# An antibody Fv against a HeH/LEM domain-containing protein

The binder covered a patch of strands and loops on its target, a HeH/LEM domain-containing protein. The patch combined a short polar loop, nearby charged side chains, and an exposed isoleucine and phenylalanine.

Target sequence: MPKVYVDKGTVIHKGQAYFRQSLDLTQEEYENVKDLVTVEDATETTEKSYKDLDVEELKALVEEKGLEVVATGKNGAVKADYVKALEAAAE

Starting Fv: VH: QVQLVQSGAEVKKPGASVKVSCKASGYTFTNYFINWMRQAPGQGLEWMGWIYTGYGITTYADKFQGRVTFTLDTSISTAYMELSRLRSDDTAVYYCARASNGYRLADVADIWGQGTLVTVSS VL: DVVMTQSPLSLPVTLGQPASISCRSSQSLVTRGGYTELHWYLQKPGQSPQLLIYEASNRFSGVPDRFSGSGSGTDFTLKISRVEAEDVGVYYCMQDMEFPPTFGQGTKLEIK

Predicted complex (target, then binder):
């Protein structure tokens, strides 16, 4: 479900008005107001900061997103492998 | 043809209330914002607030909060503005205006009523 | 509230000549997504206001292409390339970037 920011005008959703505010919409609801909103993606918001996360955080994000990681270290995946997978998925 | 037709001019004394009607025709009344503006003689435009016709959700400008009420009668495609405790500086032409099409909610008024002169004098 | 300042307040123009109206806001009218919430209205003598330009540069339906809008951030301009008699009236800029929406004080265009 896309999280969107009401970027112009006011969106009425389930009896509430949203002006310069974020809300979660279904894909169909988003299509009805796409000219008024900007999509917010938690992944895109943090994309440039992936390199700043620790390995535990990166593993959690990879698992949450269901991504496959190609390991390049002798003893399995290294931090750079997780970052590469997350950056590739953001494209 | 899309239009908004407002009620006729009113003369009121200070302390009274006035209720201006705004009847829509030529389009589906629900799912639009109706804005209310006023224009004092020889002066510019001042926004008073809006009402969303689908749910009756209102927003009032702070200046009018507590004195103005917007209501609807969807059965006759009509919006109302009531301003209470009138003062002489409330003398103005009052306009209702529909926001542009339903996909551009509340954003830009494209159809305006003809205006209603409200004169407040002792 | 966002203050909208127009100049000039009175604009006499010879028929067929260009006209230019300035509008300045007390803060940026650009949204997070890059949209500009600045609009222009014309109120002809004895009439209700009518929309001319929305979002700084888009002509509303039925508006002649001699009208154009431009500007960024806080400084905006409405231009009429060749003024016609029907262009007489008061021009208002309006912002709805912030609540409450606010109007400029108006520019009266008249034929000299």
């Amino acid at each position: 479900m896309p999280k969107v920011y009401v970027d112009k005008g006011t969106v009425i959703h389930k009896g509430q008005a949203y002006f310069r505010q974020s809300l979660d919409l279904t894909q169909e609801e988003y299509e009805n107001v796409k000219d008024l909103v900007t999509v917010e993606d938690a992944t895109e918001t943090t994309e440039k900061s992936y390199k700043d996360l620790d390995v535990e955080e990166l593993k959690a994000l990879v698992e949450e997103k269901g991504l496959e990681v190609v390991a390049t270290g002798k003893n399995g995946a290294v931090k750079a492998d997780y970052v590469k997978a997350l950056e590739a998925a953001a494209e | 043809q899309v239009q908004l037709v407002q009620s006729g001019a009113e003369v009121k004394k200070p302390g009274a209330s006035v209720k201006v009607s705004c009847k829509a025709s030529g389009y589906t009344f629900t799912n639009y914002f109706i804005n209310w503006m006023r224009q004092a003689p020889g002066q510019g435009l001042e926004w008073m607030g809006w009402i969303y016709t689908g749910y009756g959700i209102t927003t009032y400008a702070d200046k009018f909060q507590g004195r103005v009420t917007f209501t609807l009668d969807t059965s006759i495609s009509t919006a109302y503005m009531e301003l209470s405790r009138l003062r002489s500086d409330d003398t103005a032409v009052y306009y209702c205006a529909r926001a542009s099409n339903g996909y551009r909610l509340a954003d830009v008024a494209d159809i305006w009523g003809q205006g209603t002169l409200v004169t407040v004098s002792s | 509230d966002v203050v909208m300042t127009q100049s000039p307040l009175s604009l006499p123009v010879t028929l067929g000549q260009p006209a230019s109206i300035s509008c300045r806001s007390s803060q940026s009218l650009v949204t997070r997504g890059g949209y500009t919430e600045l609009h222009w209205y014309l109120q002809k003598p004895g009439q209700s206001p009518q929309l001319l330009i929305y979002e700084a540069s888009n002509r509303f339906s039925g508006v002649p292409d001699r009208f154009s809008g431009s500007g960024s951030g806080t400084d905006f301009t409405l231009k009429i390339s060749r003024v016609e008699a029907e262009d007489v009236g008061v021009y208002y800029c309006m912002q709805d970037m912030e609540f409450p929406p606010t109007f400029g004080q108006g520019t009266k265009l008249e034929i000299k």

Numbering runs sequentially along each chain, without an antibody numbering scheme. All structures and binding outcomes here were computed rather than measured.

In the starting model, heavy-chain F33, Y52, Y55 and I57 gathered around target I12. Light-chain CDR-L1 met target Y5, D7, K8 and E40, while CDR-L3 lay against target F19 and R20.

## Around target K8

The first variant, heavy-chain Y103→G + light-chain Y35→R, was predicted to leave the binder holding the target more tightly than the starting design did. Heavy-chain Y103 had only grazed target L36, and the glycine made no steady contact. Light-chain Y35 had rested against target D7 and K8; the arginine stayed against K8 despite their shared positive charge.

Nearby, heavy-chain G102 gained a backbone-to-backbone hydrogen bond with target T10, and heavy-chain R104 settled against target K8 and G9. Removing a bulky ring may have let CDR-H3 fit closer, although neither substitution was tested alone. Both were carried forward into the reference, the best design so far, on which subsequent variants were built.

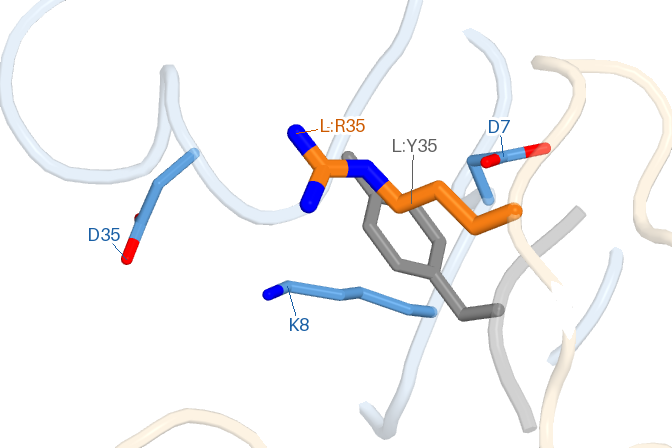
Light-chain Y35→R beside target D7, K8 and D35, with the old side chain gray, the new one orange and target residues blue. Only one of the repeated predictions is pictured each time, with dashes for its possible hydrogen bonds; the discussion ignores those that don't recur across predictions.

## From target D7 to I12

With heavy-chain I57→S + G102→Y, the modelled complex seemed far more loosely bound than the reference. Heavy-chain I57 had touched target I12 and G15, and G102 had bonded to target T10. Serine offers less hydrophobic surface, and tyrosine restricts a backbone more than glycine does. Either could have mattered, but the variant had no reliable pose from which to read new contacts.

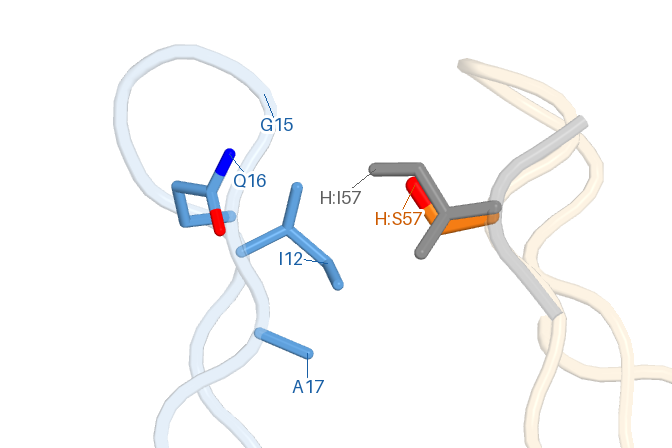
Heavy-chain I57→S, overlaid on the reference pose, near target I12, G15, Q16 and A17.

The bottom line on light-chain T31→K + D96→I was much poorer predicted binding. The threonine had hydrogen-bonded to target D7, whereas the aspartate only brushed target F19 and R20. Lysine complements D7 in charge but may be too long for this spot. That remained a guess, given two substitutions and an uncertain pose.

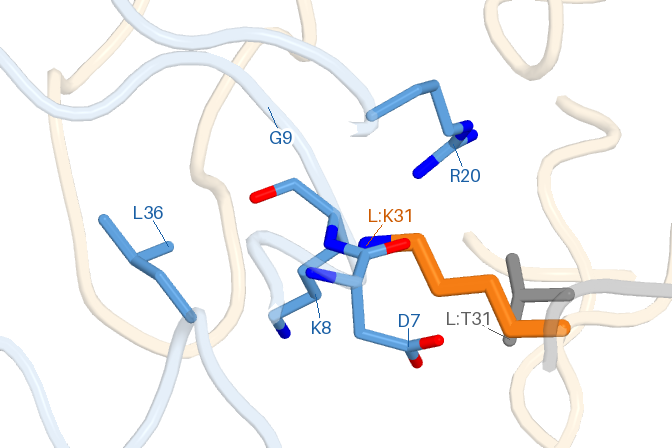
Light-chain T31→K, overlaid on the reference pose, near target D7, K8 and R20.

The expected effect of heavy-chain G102→Y + light-chain T31→W was much weaker binding. Two small residues that had hydrogen-bonded to target T10 and D7, respectively, became large aromatics. Crowding along the target loop was a plausible cause, though no dependable structure confirmed it.

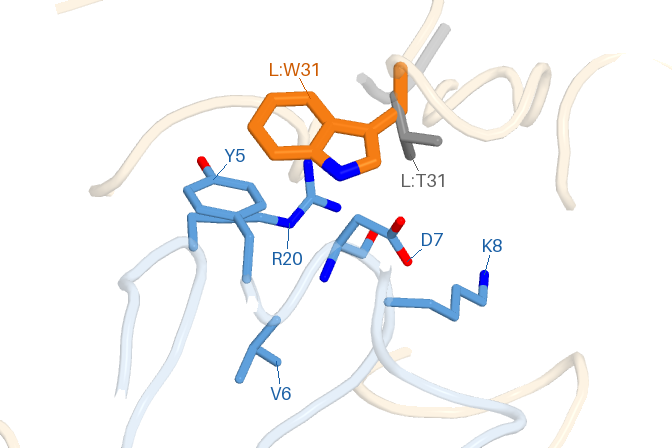
Light-chain T31→W with target Y5, D7, K8 and R20.

## Target R20, Y5 and E40

With light-chain M97→W + E98→F, the binder was predicted to rank far below the reference. The methionine had lain against target R20 and hydrogen-bonded to it through the backbone, while the glutamate scarcely reached target F19. The new contacts were unresolved, but two added rings may have distorted CDR-L3.

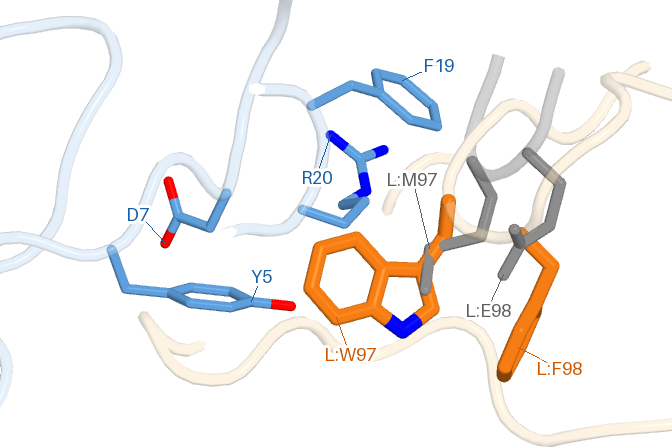
Light-chain M97→W + E98→F with target Y5, D7, F19 and R20.

With light-chain R32→Y, the prediction was that the binder might well bind less avidly. The arginine had leaned on target Y5, made a backbone hydrogen bond to target D7 and formed a salt bridge with target E40. The variant could not be placed confidently, but a neutral tyrosine cannot supply that salt bridge.

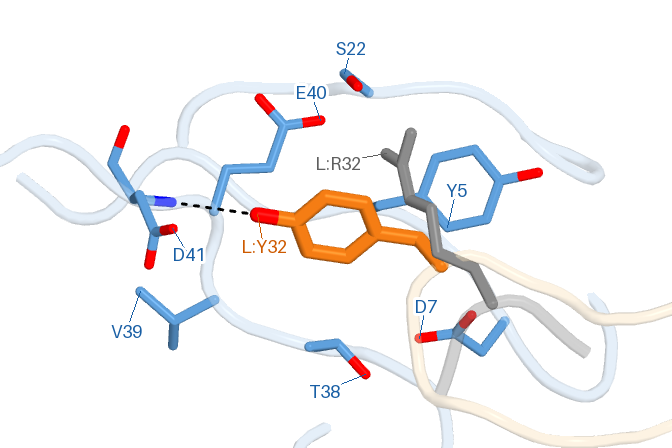
Light-chain R32→Y among target Y5, D7, T38 and E40.

Light-chain R32→S also left the binder with a looser predicted grip. Its pose was uncertain too, and serine lacks both the charge and the reach of arginine. Since a large and a small neutral residue each fell short, the pairing with target E40 probably mattered.

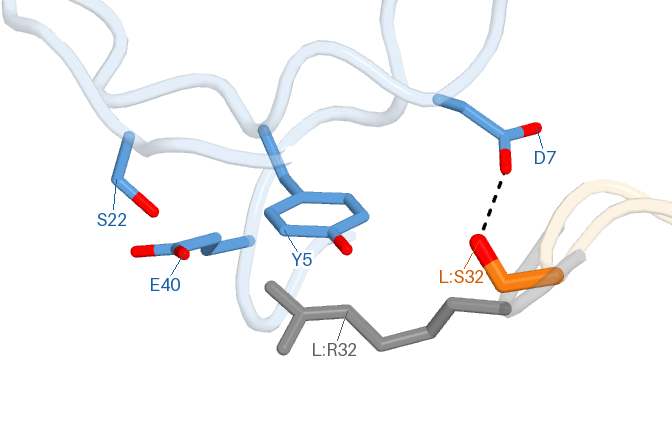
Light-chain R32→S with target Y5, D7, S22 and E40.

## CDR-H2 and the light-chain loops

With heavy-chain Y52→L + light-chain T31→D, the computed complex looked much more loosely bound. The tyrosine had covered part of target I12, and the threonine had bonded to target D7. An aspartate there might repel D7, although no trustworthy pose emerged to show it.

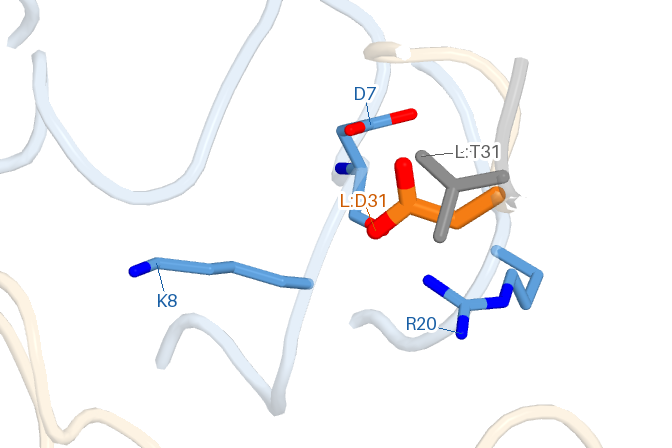
Light-chain T31→D, overlaid on the reference pose, near target D7, K8 and R20.

For light-chain R32→P + E55→V, the verdict was far poorer predicted binding. The original residues had formed salt bridges with target E40 and K8, respectively, and neither replacement is charged. Proline may also have disturbed the backbone bond to target D7, but the new arrangement was unclear.

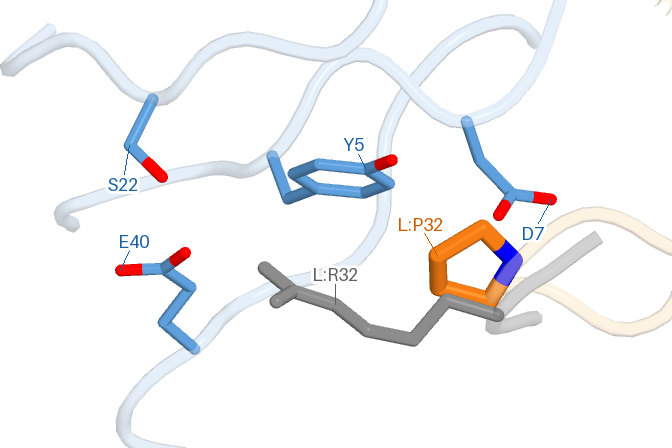
Light-chain R32→P, overlaid on the reference pose, near target Y5, D7 and E40.

The modelled effect of heavy-chain Y52→L + light-chain R32→L was weaker binding. Leucines could in principle preserve some hydrophobic contact with target I12 and Y5, but not the charge pairing with target E40. The model did not establish where they sat.

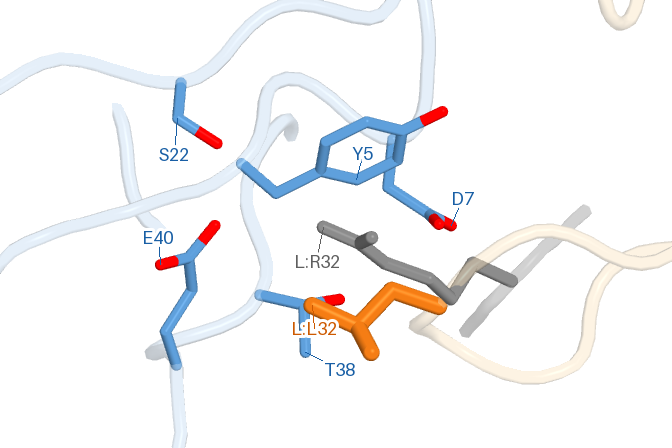
Light-chain R32→L with target Y5, D7, T38 and E40.

With heavy-chain Y52→A + light-chain M97→Q, the design fell below the reference in predicted binding. Alanine removed the ring that had met target I12, and glutamine put a more polar side chain where methionine had met target R20. Lost packing was a reasonable inference, though there was no firm pose to check.

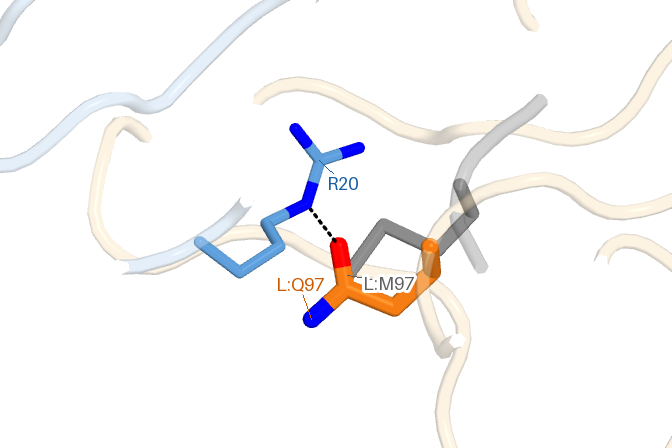
Light-chain M97→Q beside target R20.

## The heavy-chain loops and their light-chain partners

With heavy-chain G102→N + light-chain R32→W, the model suggested that the binder might well bind less avidly. Asparagine could have altered the backbone that bonded to target T10, and tryptophan lacks the charge that had paired with target E40. Neither new residue could be located reliably.

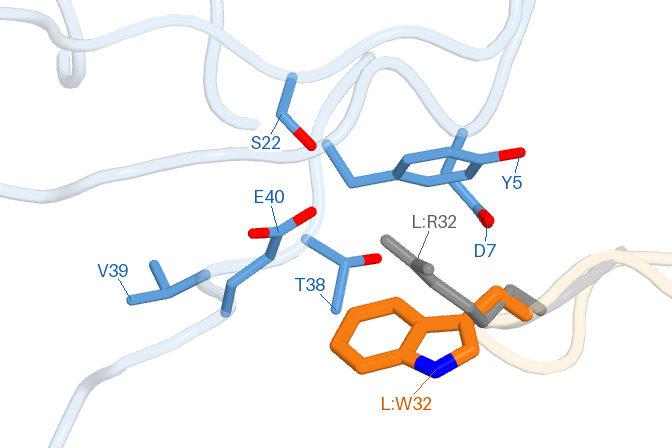
Light-chain R32→W among target Y5, D7, S22 and E40.

Heavy-chain F33→Y + light-chain R35→K was predicted to leave the binder attached far less tightly. The phenylalanine had contacted target T10 and I12, and the arginine target K8. Both substitutions were conservative, and without a settled pose the contacts did not explain so large a drop.

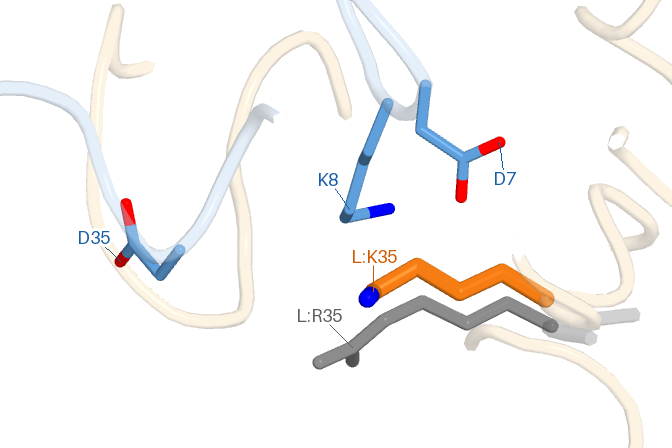
Light-chain R35→K with target D7, K8 and D35.

With heavy-chain I57→W + light-chain M97→D, the predicted complex appeared far looser. Tryptophan may have been too bulky where isoleucine had met target I12 and G15. Aspartate offered target R20 an opposite charge but gave up methionine's packing surface. The geometry was again uncertain, and the reference stayed unchanged.

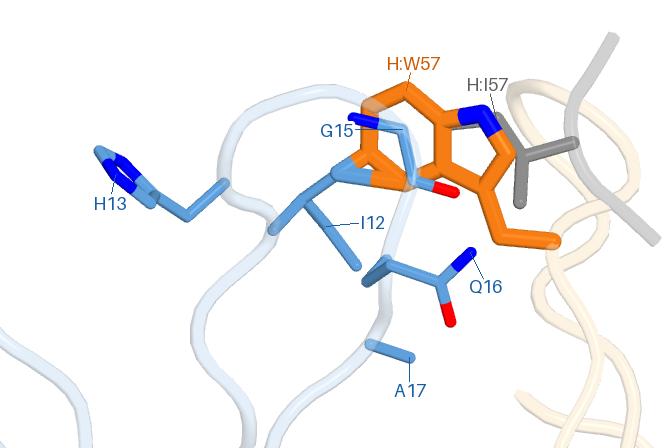
Heavy-chain I57→W with target I12, G15, Q16 and A17.

Heavy-chain N101→P came out with greatly improved predicted binding. The asparagine had hydrogen-bonded to target D35. Proline instead nestled against target T10 and formed a backbone-to-backbone hydrogen bond with it, necessarily through its carbonyl, since proline has no amide hydrogen.

Heavy-chain G103 gained a backbone hydrogen bond to target K8, which heavy-chain A106 now touched too. Heavy-chain I57 traded target I12 for A17, while heavy-chain F33 lost contact with target I12 and heavy-chain W50 with target T10. The rigid proline may have held CDR-H3 in a shape matching the target loop. This substitution was kept.

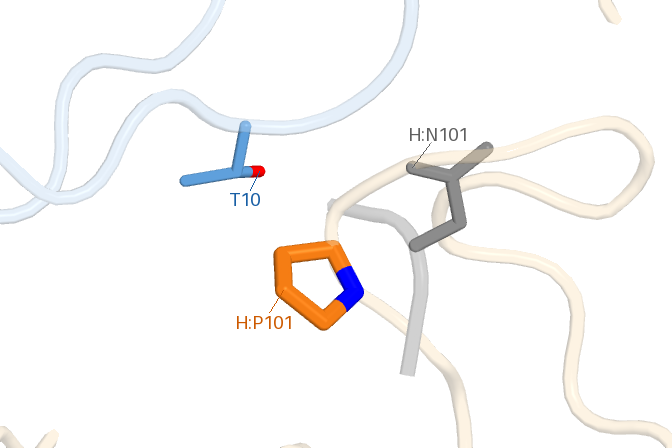
Heavy-chain N101→P beside target T10, with the previous binder overlaid on the new pose.

## The whole interface

The best design combined heavy-chain N101→P + Y103→G + light-chain Y35→R. It ranked far above the start in predicted binding, with a moderately confident interface.

Final Fv: VH: QVQLVQSGAEVKKPGASVKVSCKASGYTFTNYFINWMRQAPGQGLEWMGWIYTGYGITTYADKFQGRVTFTLDTSISTAYMELSRLRSDDTAVYYCARASPGGRLADVADIWGQGTLVTVSS VL: DVVMTQSPLSLPVTLGQPASISCRSSQSLVTRGGRTELHWYLQKPGQSPQLLIYEASNRFSGVPDRFSGSGSGTDFTLKISRVEAEDVGVYYCMQDMEFPPTFGQGTKLEIK

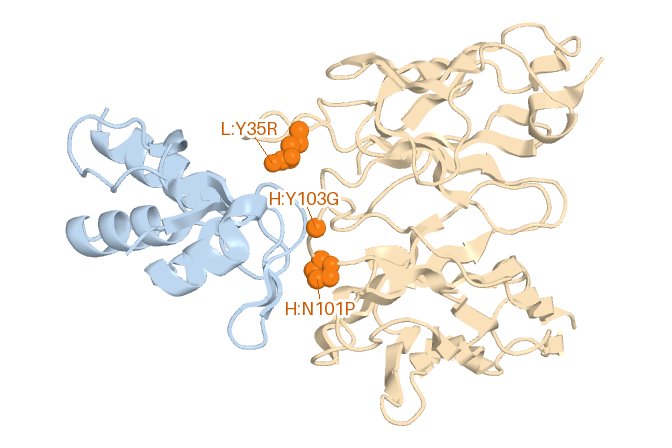
The final complex, with the target pale blue, the binder pale orange and side chains that differ from the start as orange spheres.

The predictions favored a CDR-H3 that followed target K8, G9 and T10 closely, with proline at heavy-chain 101. Glycine at heavy-chain 103 and arginine at light-chain 35 were supported only as a pair; in the final model, that arginine formed a salt bridge with target D7.

They also favored arginine at light-chain 32, reaching target Y5 and E40. Evidence elsewhere came from paired substitutions, but pointed toward keeping the small hydrogen-bonding light-chain T31, the acidic light-chain E55, the flexible light-chain M97 and heavy-chain G102. Hydrophobic contact came from heavy-chain F33, Y52, Y55 and I57 along target T10 to A17, and from light-chain F99 against target F19.

The changes to avoid, by these predictions, were removing the charge at light-chain 32 and, less certainly, adding bulk at light-chain 31 or heavy-chain 102, or trimming the ring at heavy-chain 52.